# A nanobody against the mRNA interferase MqsR

MqsR is an RNA-cleaving toxin from Gammaproteobacteria. The site addressed here combined a basic helix, strands bearing both charged and nonpolar side chains, and the loops beside them.

Target sequence: MAEYRLEDVRKAAQQLNIEYRGRKVQRDAANLGYEICDVADCLCQLTERDFKKTHYRAIGPPDDEYICRYTKVVFDKERVDELYVKFSLIDNYLVVELASFHLPQF

Starting nanobody (VHH): EVQLVESGGGLVQPGGSLRLSCAASGFTFSDYAMSWVRQAPGKGLEWIGRILRKFGTYYNPSLKSLVTISRDNSKNTLYLQMNSLRAEDTATYYCARYDDDVDDDSDNGYDNYYWGQGTTVTVSS

Predicted starting complex, target first:
Amino acid sequence: MAEYRLEDVRKAAQQLNIEYRGRKVQRDAANLGYEICDVADCLCQLTERDFKKTHYRAIGPPDDEYICRYTKVVFDKERVDELYVKFSLIDNYLVVELASFHLPQF
Amino acid sequence: EVQLVESGGGLVQPGGSLRLSCAASGFTFSDYAMSWVRQAPGKGLEWIGRILRKFGTYYNPSLKSLVTISRDNSKNTLYLQMNSLRAEDTATYYCARYDDDVDDDSDNGYDNYYWGQGTTVTVSS
Repeated sequence: MAEYRLEDVRKAAQQLNIEYRGRKVQRDAANLGYEICDVADCLCQLTERDFKKTHYRAIGPPDDEYICRYTKVVFDKERVDELYVKFSLIDNYLVVELASFHLPQF
Repeated sequence: EVQLVESGGGLVQPGGSLRLSCAASGFTFSDYAMSWVRQAPGKGLEWIGRILRKFGTYYNPSLKSLVTISRDNSKNTLYLQMNSLRAEDTATYYCARYDDDVDDDSDNGYDNYYWGQGTTVTVSS
């Protein structure tokens, strides 16, 4: 079972309360052509079927991992991206701290 | 190269207060969330809290009332204010920054961070 409820994730994402954990995740999203609003839309479309596992880390709160398919419009063409998405909810579940946003690797 | 140097540790009496500093260099400090972690003698690491880039902060629930994390981006410095110190707060205190270059699929957790050398706080009467 996921650590965080998708209802809470959607509420935070709809308000664009998204913090990139570091530069890599921000760079990965940008390299795929995702602005913050695209990242938020992806987070809002996650379903329980996309859930893979929860990562319990020694340092900090757990991260939930999803692999999802998201339709991105690039120059008026549709592109379906399969995305590896990993995050925690922080600040009393008001903010998504995004750990990963990139193509899957095995 | 990423460097994190903690300072401000020392001997303090129970009930006292102490502010630790972490001087950061080798990266754009304001682009990163920063963390404080401690390790008591003979114990594992205990996460204290993380301050986000937009100055939001979240804490280990067990320590929330005892600590305050702040940052000064103009000085590339992270701070930990500790109040009402007790003997069990004796530990080496580390600042940490998430390491962008490691695989985020790692199970280890420790390898995902750059660490300072630590500063030792001893709470003793």

All structures and outcomes described here were predicted by computation, and none was measured. Residues are numbered sequentially along each chain, without an antibody numbering scheme. Each step was compared with the baseline, the best design up to that point.

At the start, the binder's CDR1 and part of CDR3 met the target around R23, where the helix began. CDR2 lay across target E19, I90 and E97, while framework residues V37, W47 and W115 gathered around target I59.

## CDR3 and the neighbouring loops

The first step changed D to N at position 104 in CDR3. The aspartate had hydrogen-bonded to target S100 and H102 and, through its backbone, to K86. Predicted binding was about the same. Asparagine kept the backbone bond and reached the main chain of target R21 and A99, while binder D105 took over S100 and H102, perhaps compensating.

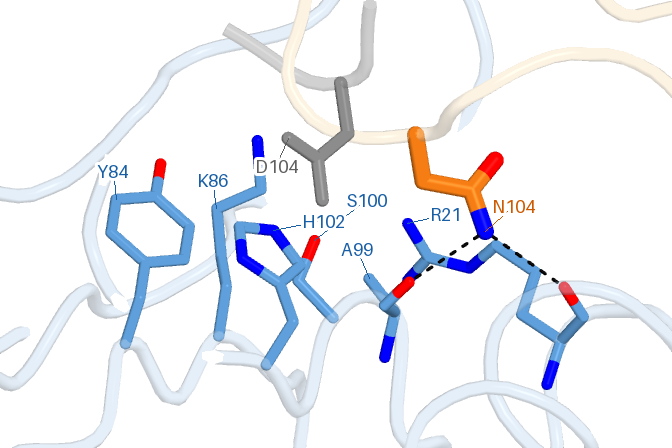
D to N at position 104, with the old side chain gray, the new one orange, and target residues including R21, K86, A99, S100 and H102 blue. Throughout, dashed lines are the polar contacts of just the one model drawn; some don't hold up in repeat predictions, and the text doesn't count them.

Next came Y to P at position 98, where the CDR3 tyrosine had rested against target R21. This made little difference to predicted binding. Proline only grazed R21, which suggested that the aromatic ring was dispensable.

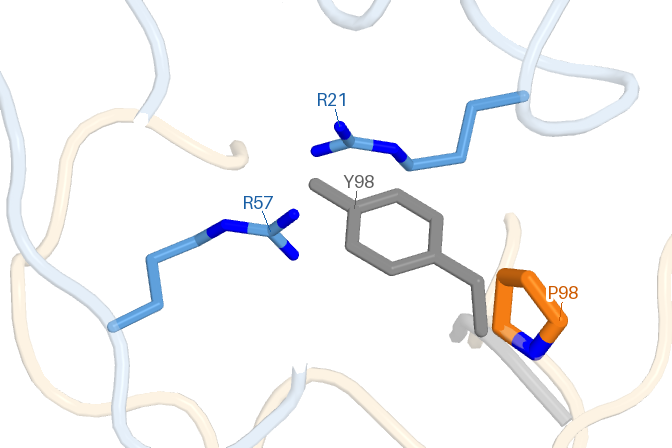
Y to P at position 98, beside target R21 and R57.

In CDR1, Y to F at position 32 removed the hydroxyl from a residue lying against target G22 and R23. Binding was predicted to hold steady. Phenylalanine scarcely reached R23, but binder D100 formed a salt bridge with that arginine, possibly offsetting the lost packing.

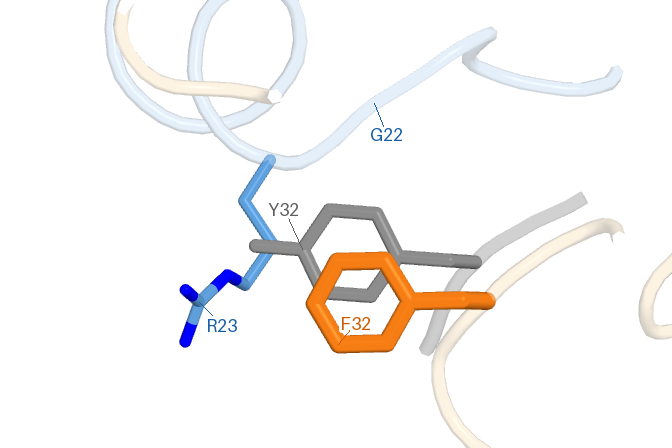
Y to F at position 32, with target G22 and R23.

L to W at position 52 enlarged a CDR2 side chain that had packed against target E19 and I90. The substitution was predicted to impair binding. The variant could not be placed reliably on the target, so crowding by the larger ring was only a plausible explanation.

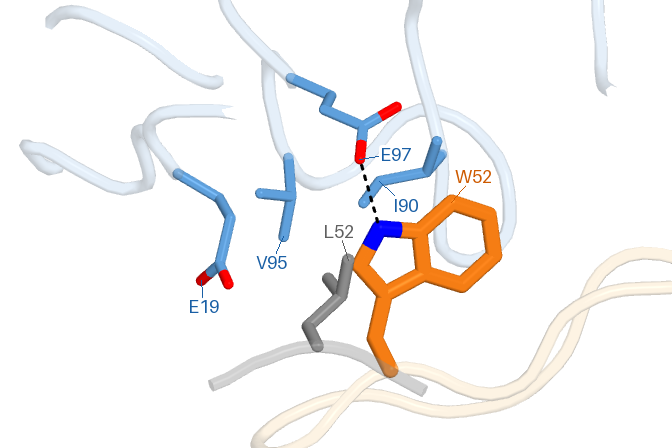
L to W at position 52, among target E19, I90, V95 and E97.

Y to H at position 113 altered a CDR3 residue in the cluster around target I59. No appreciable change in binding was predicted. Histidine still lay against I59, so a smaller, more polar ring apparently sufficed.

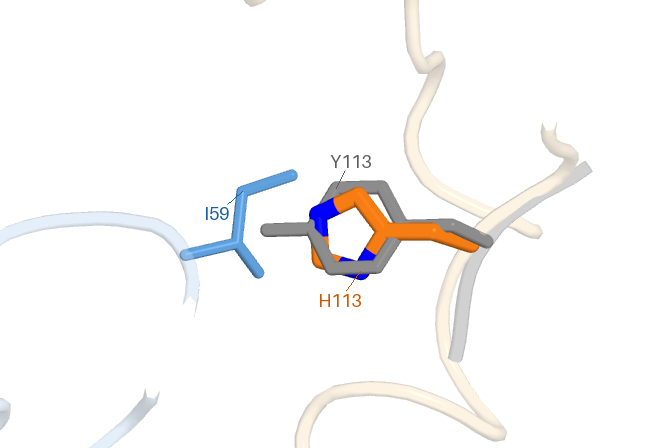
Y to H at position 113, next to target I59.

Y to M at position 113 replaced the same ring on target I59 with a flexible chain. Predicted binding again stayed level. Methionine preserved the packing, suggesting that this contact needed a surface to cover the isoleucine but no particular aromatic chemistry.

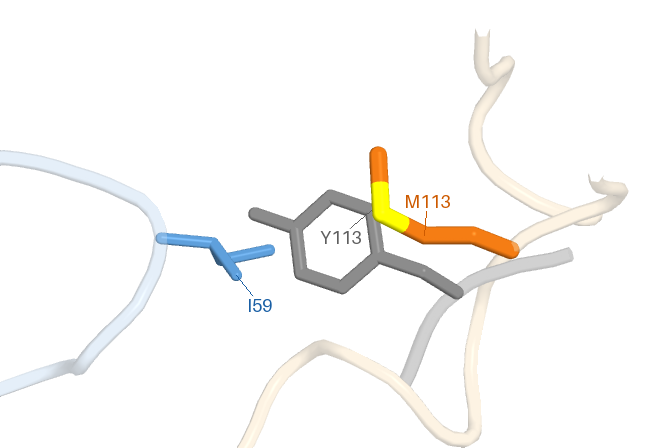
Y to M at position 113, next to target I59.

The next step paired K to F at position 54 with D to E at position 100. The CDR2 lysine had brushed target I18 and E19, while the CDR3 aspartate had packed against G22 and K24 and hydrogen-bonded to the backbone of R23 and K24. Together they left predicted binding much as it was. The binder's F54 backbone bonded to target E19, and glutamate retained the bond to R23. Either carboxylate probably suited the exposed amides at the start of the helix.

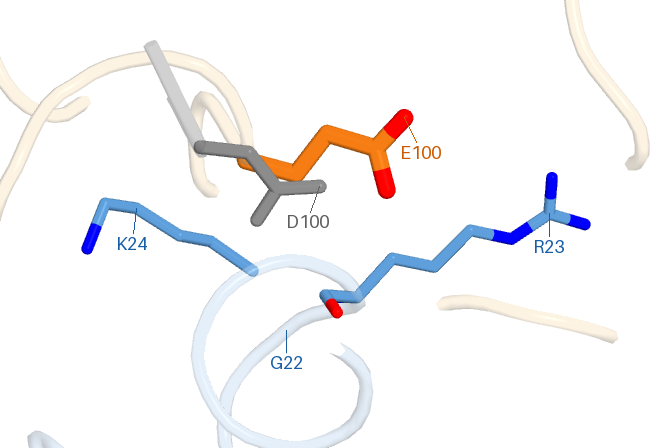
D to E at position 100, with target G22, R23 and K24.

D to P at position 104 removed the carboxylate that had bonded to target S100 and H102. The predicted effect on binding was negligible. Proline leaned on target K24 and kept the backbone bond to K86. Binder D105 engaged K86 and S100, again appearing to stand in for its neighbour.

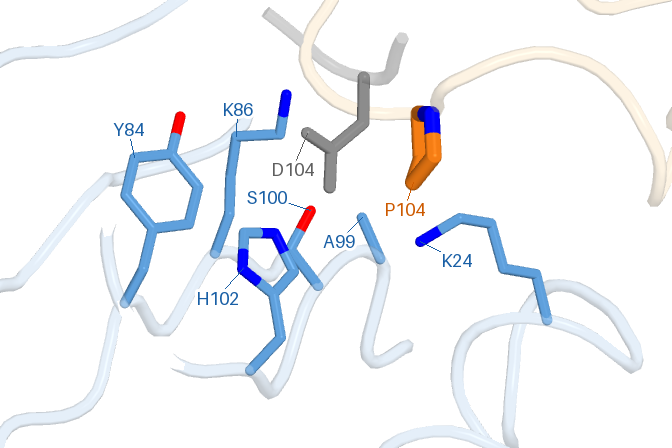
D to P at position 104, near target K24, K86, S100 and H102.

R to L at position 50 came with Y to K at position 98. The CDR2 arginine had formed a salt bridge with target E97 while sitting near the like-charged R21, against which the tyrosine packed. Binding was predicted to be similar, although the pose shifted. Leucine made only glancing contacts, lysine still lay against R21, and CDR2 gained contacts with target D91, Y93 and V95. These may have balanced the lost salt bridge.

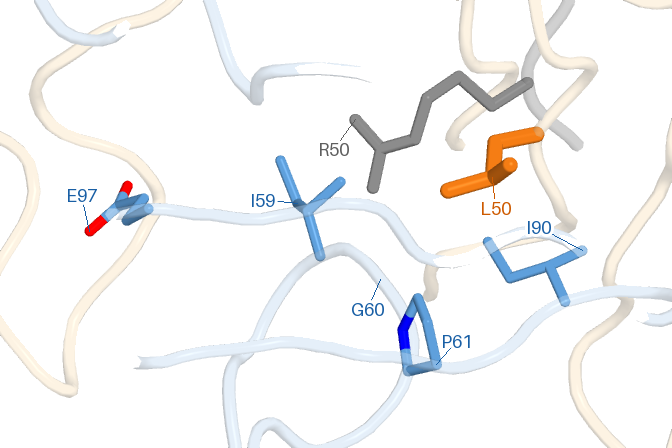
R to L at position 50, with target G60, P61, I90 and E97.

D to Y at position 100 was combined with Y to F at position 113, changing the residues that had met the start of the target helix and I59, respectively. The pair was predicted to impair binding, and no dependable pose emerged. Since position 113 had tolerated other side chains, replacing the small acid at 100 was the likelier cause, though neither substitution was tested alone. The starting design remained the baseline.

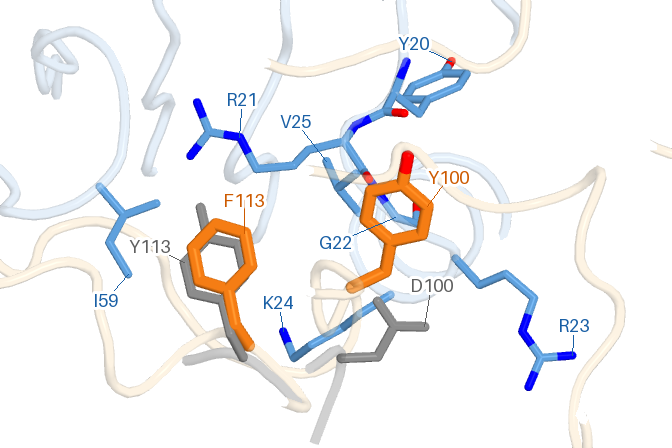
D to Y at position 100 and Y to F at position 113, with the variant laid onto the earlier design's pose near target G22, R23, K24 and I59.

## CDR2 and the CDR1 flank

T to A at position 57 trimmed a CDR2 residue that had made no consistent contact with the target. This was predicted to improve binding greatly, and the variant became the baseline. The alanine's backbone hydrogen-bonded to target Y93, binder F55 packed against the same tyrosine, and binder L52 exchanged contact with I90 for E97. The smaller side chain probably let the loop settle closer to the target.

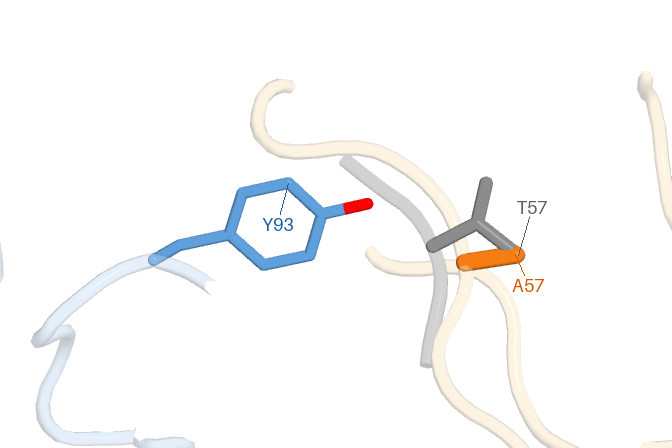
T to A at position 57, beside target Y93.

With A57 carried forward, T to Y at position 28 enlarged a CDR1 residue that had only skimmed target R23. Predicted binding was essentially unchanged. Tyrosine packed against the arginine, but this additional contact apparently contributed little.

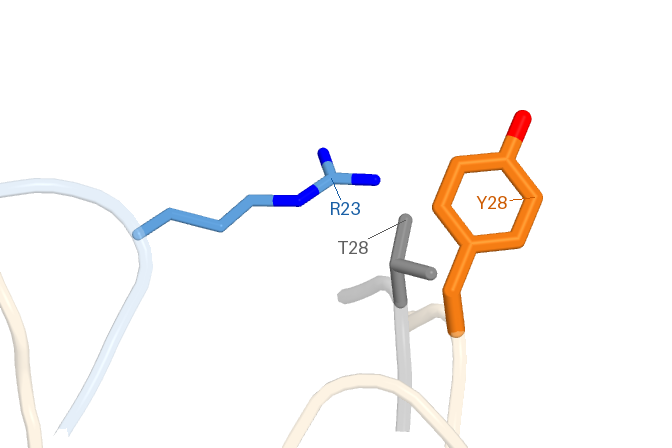
T to Y at position 28, beside target R23.

A to N at position 33 accompanied F to M at position 55. The CDR1 alanine had lightly touched target R21 and E97. The phenylalanine had packed against target N17, E19, Y93 and V95, with its backbone bonded to Y93. The combination was predicted to impair binding severely. Methionine retained only the V95 contact, asparagine made marginal contacts, and binder R53 lost its backbone bond to E19. Loss of the broad aromatic surface was a reasonable explanation, but its effect could not be separated from that of N33.

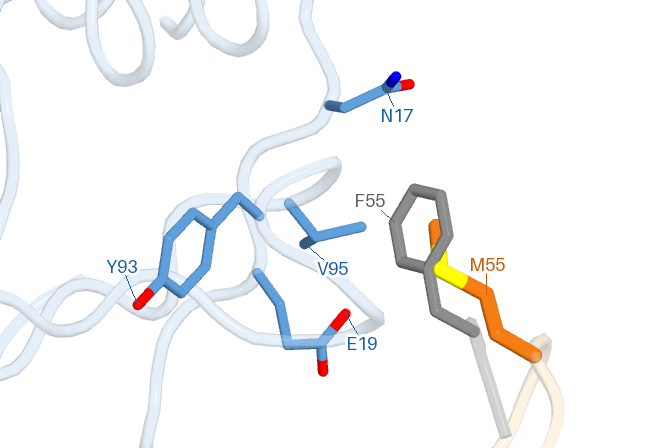
F to M at position 55, among target N17, E19, Y93 and V95.

A to D at position 57 put a charge on the residue whose backbone had bonded to target Y93. A large impairment of binding was predicted. That bond disappeared, aspartate barely reached target D91, and binder L52 moved back from E97 to I90. Together with the result for threonine, this suggested that larger, polar side chains hindered the loop's close approach.

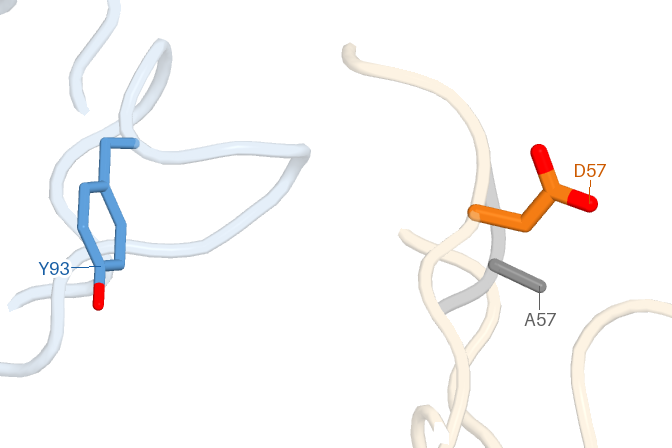
A to D at position 57, beside target Y93.

Y to N at position 58 shortened a side chain that had lain against target P61 and I90 and hydrogen-bonded to E97. The step was predicted to impair binding. Asparagine kept only the I90 contact, while binder F55 lost its packing against Y93 and A57 its bond to that residue. The tyrosine's reach probably helped to brace the adjacent part of CDR2.

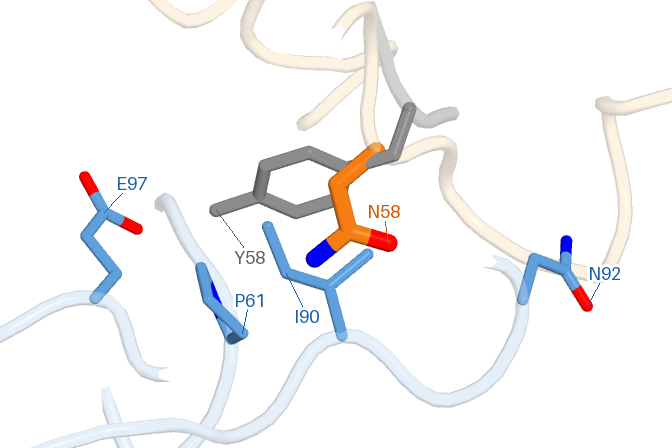
Y to N at position 58, with target P61, I90, N92 and E97.

## CDR2 and CDR3 around target E19 and R21

On the A57 baseline, R to V at position 53 was paired with Y to V at position 110. The arginine had packed against target E19, bonded to it through the binder backbone, and hydrogen-bonded to the main chain of Y20. The CDR3 tyrosine had lacked a steady partner. The pair was predicted to improve binding, and both substitutions were kept. Binder V53 preserved the E19 contacts, while V110 just brushed target I59. The contacts did not explain the gain or show which valine was responsible.

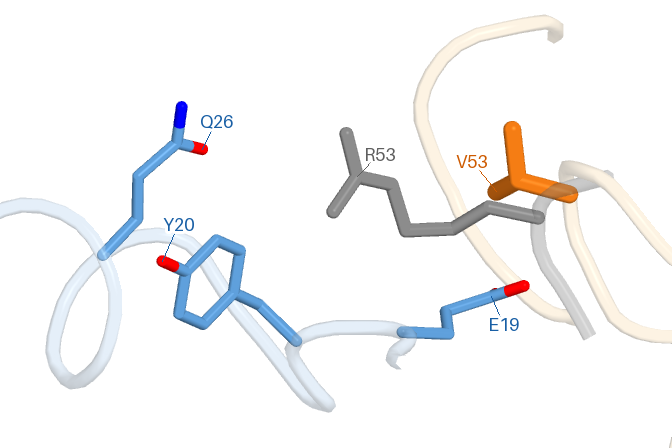
R to V at position 53, near target E19, Y20 and Q26.

Y to I at position 98 then replaced the ring resting on target R21 with a branched aliphatic group. Binding was predicted to improve, and isoleucine joined the baseline. It too packed against R21, while binder D103 gained a salt bridge with target K24 and the D100 backbone bonded to R27. Isoleucine may have favored a CDR3 shape that better presented these residues to the helix. Proline and lysine had brought no such gain, though in different backgrounds.

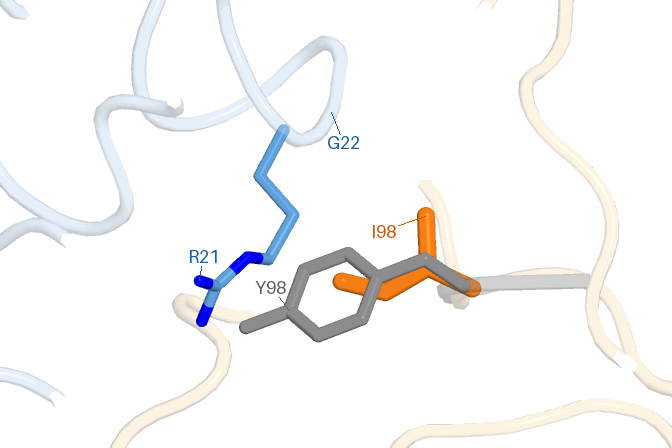
Y to I at position 98, with target R21 and G22.

V to R at position 53 was combined with D to P at position 104. The valine had contacted target E19. In this baseline, the aspartate had formed salt bridges with target R21 and R57, besides its backbone bond to K86. The step was predicted to impair binding sharply. Arginine added a salt bridge with E19, but proline lost the aspartate's ion pairs and lay against K24, and binder F55 no longer packed on Y93. Proline had been tolerated earlier, so D104 may have mattered more in its new setting, although the restored arginine could also have contributed.

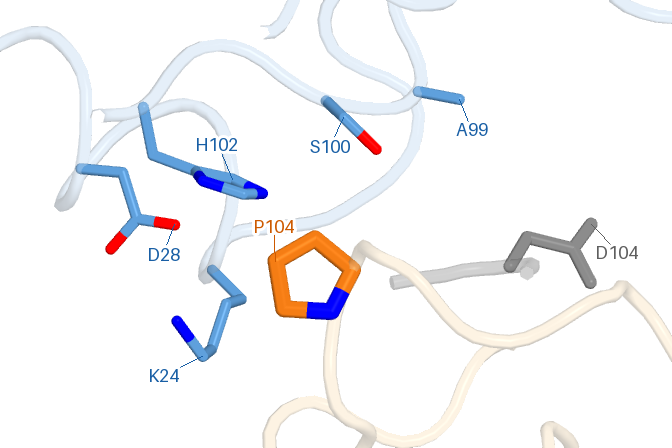
D to P at position 104, with the old binder laid onto the new pose near target K24, D28, A99, S100 and H102.

## The whole interface

The best design carried T to A at position 57, R to V at position 53, Y to V at position 110 and Y to I at position 98. Together these were predicted to improve binding greatly over the start, and the interface was modelled with confidence.

Final nanobody: EVQLVESGGGLVQPGGSLRLSCAASGFTFSDYAMSWVRQAPGKGLEWIGRILVKFGAYYNPSLKSLVTISRDNSKNTLYLQMNSLRAEDTATYYCARIDDDVDDDSDNGVDNYYWGQGTTVTVSS

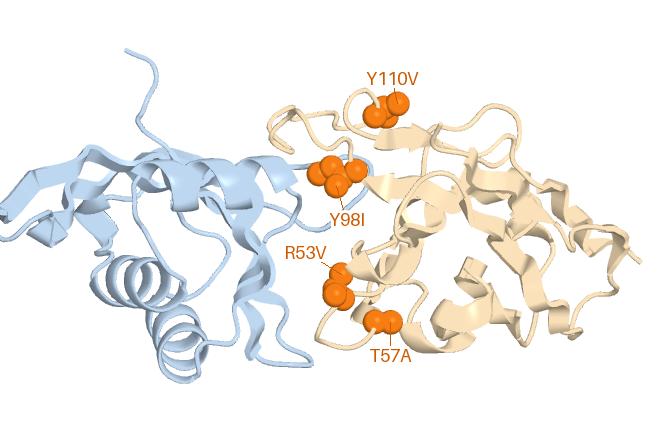
The final complex, with the target pale blue, the binder pale orange, and side chains that differ from the start as orange spheres.

The predictions favored a closely fitted CDR2. A small alanine at binder position 57 went with a backbone bond to target Y93, while aromatic F55 covered Y93 and V95, and Y58 spanned P61, I90 and E97. Aliphatic L52 and V53 lay against target E19, although V53 was favored only as tested, together with V110.

In CDR3, they favored isoleucine at 98 against target R21, with acidic residues at 100, 101, 103 and 104 facing the target's basic R21, R23, K24, R27 and R57. Nonpolar framework residues surrounded target I59, where binder position 113 accepted several side chains.

The changes to avoid, according to the predictions, were tryptophan at 52, threonine or aspartate at 57, and a short polar residue at 58. Also disfavored, as pairs, were Y100 with F113, N33 with M55, and R53 with P104 in the final design.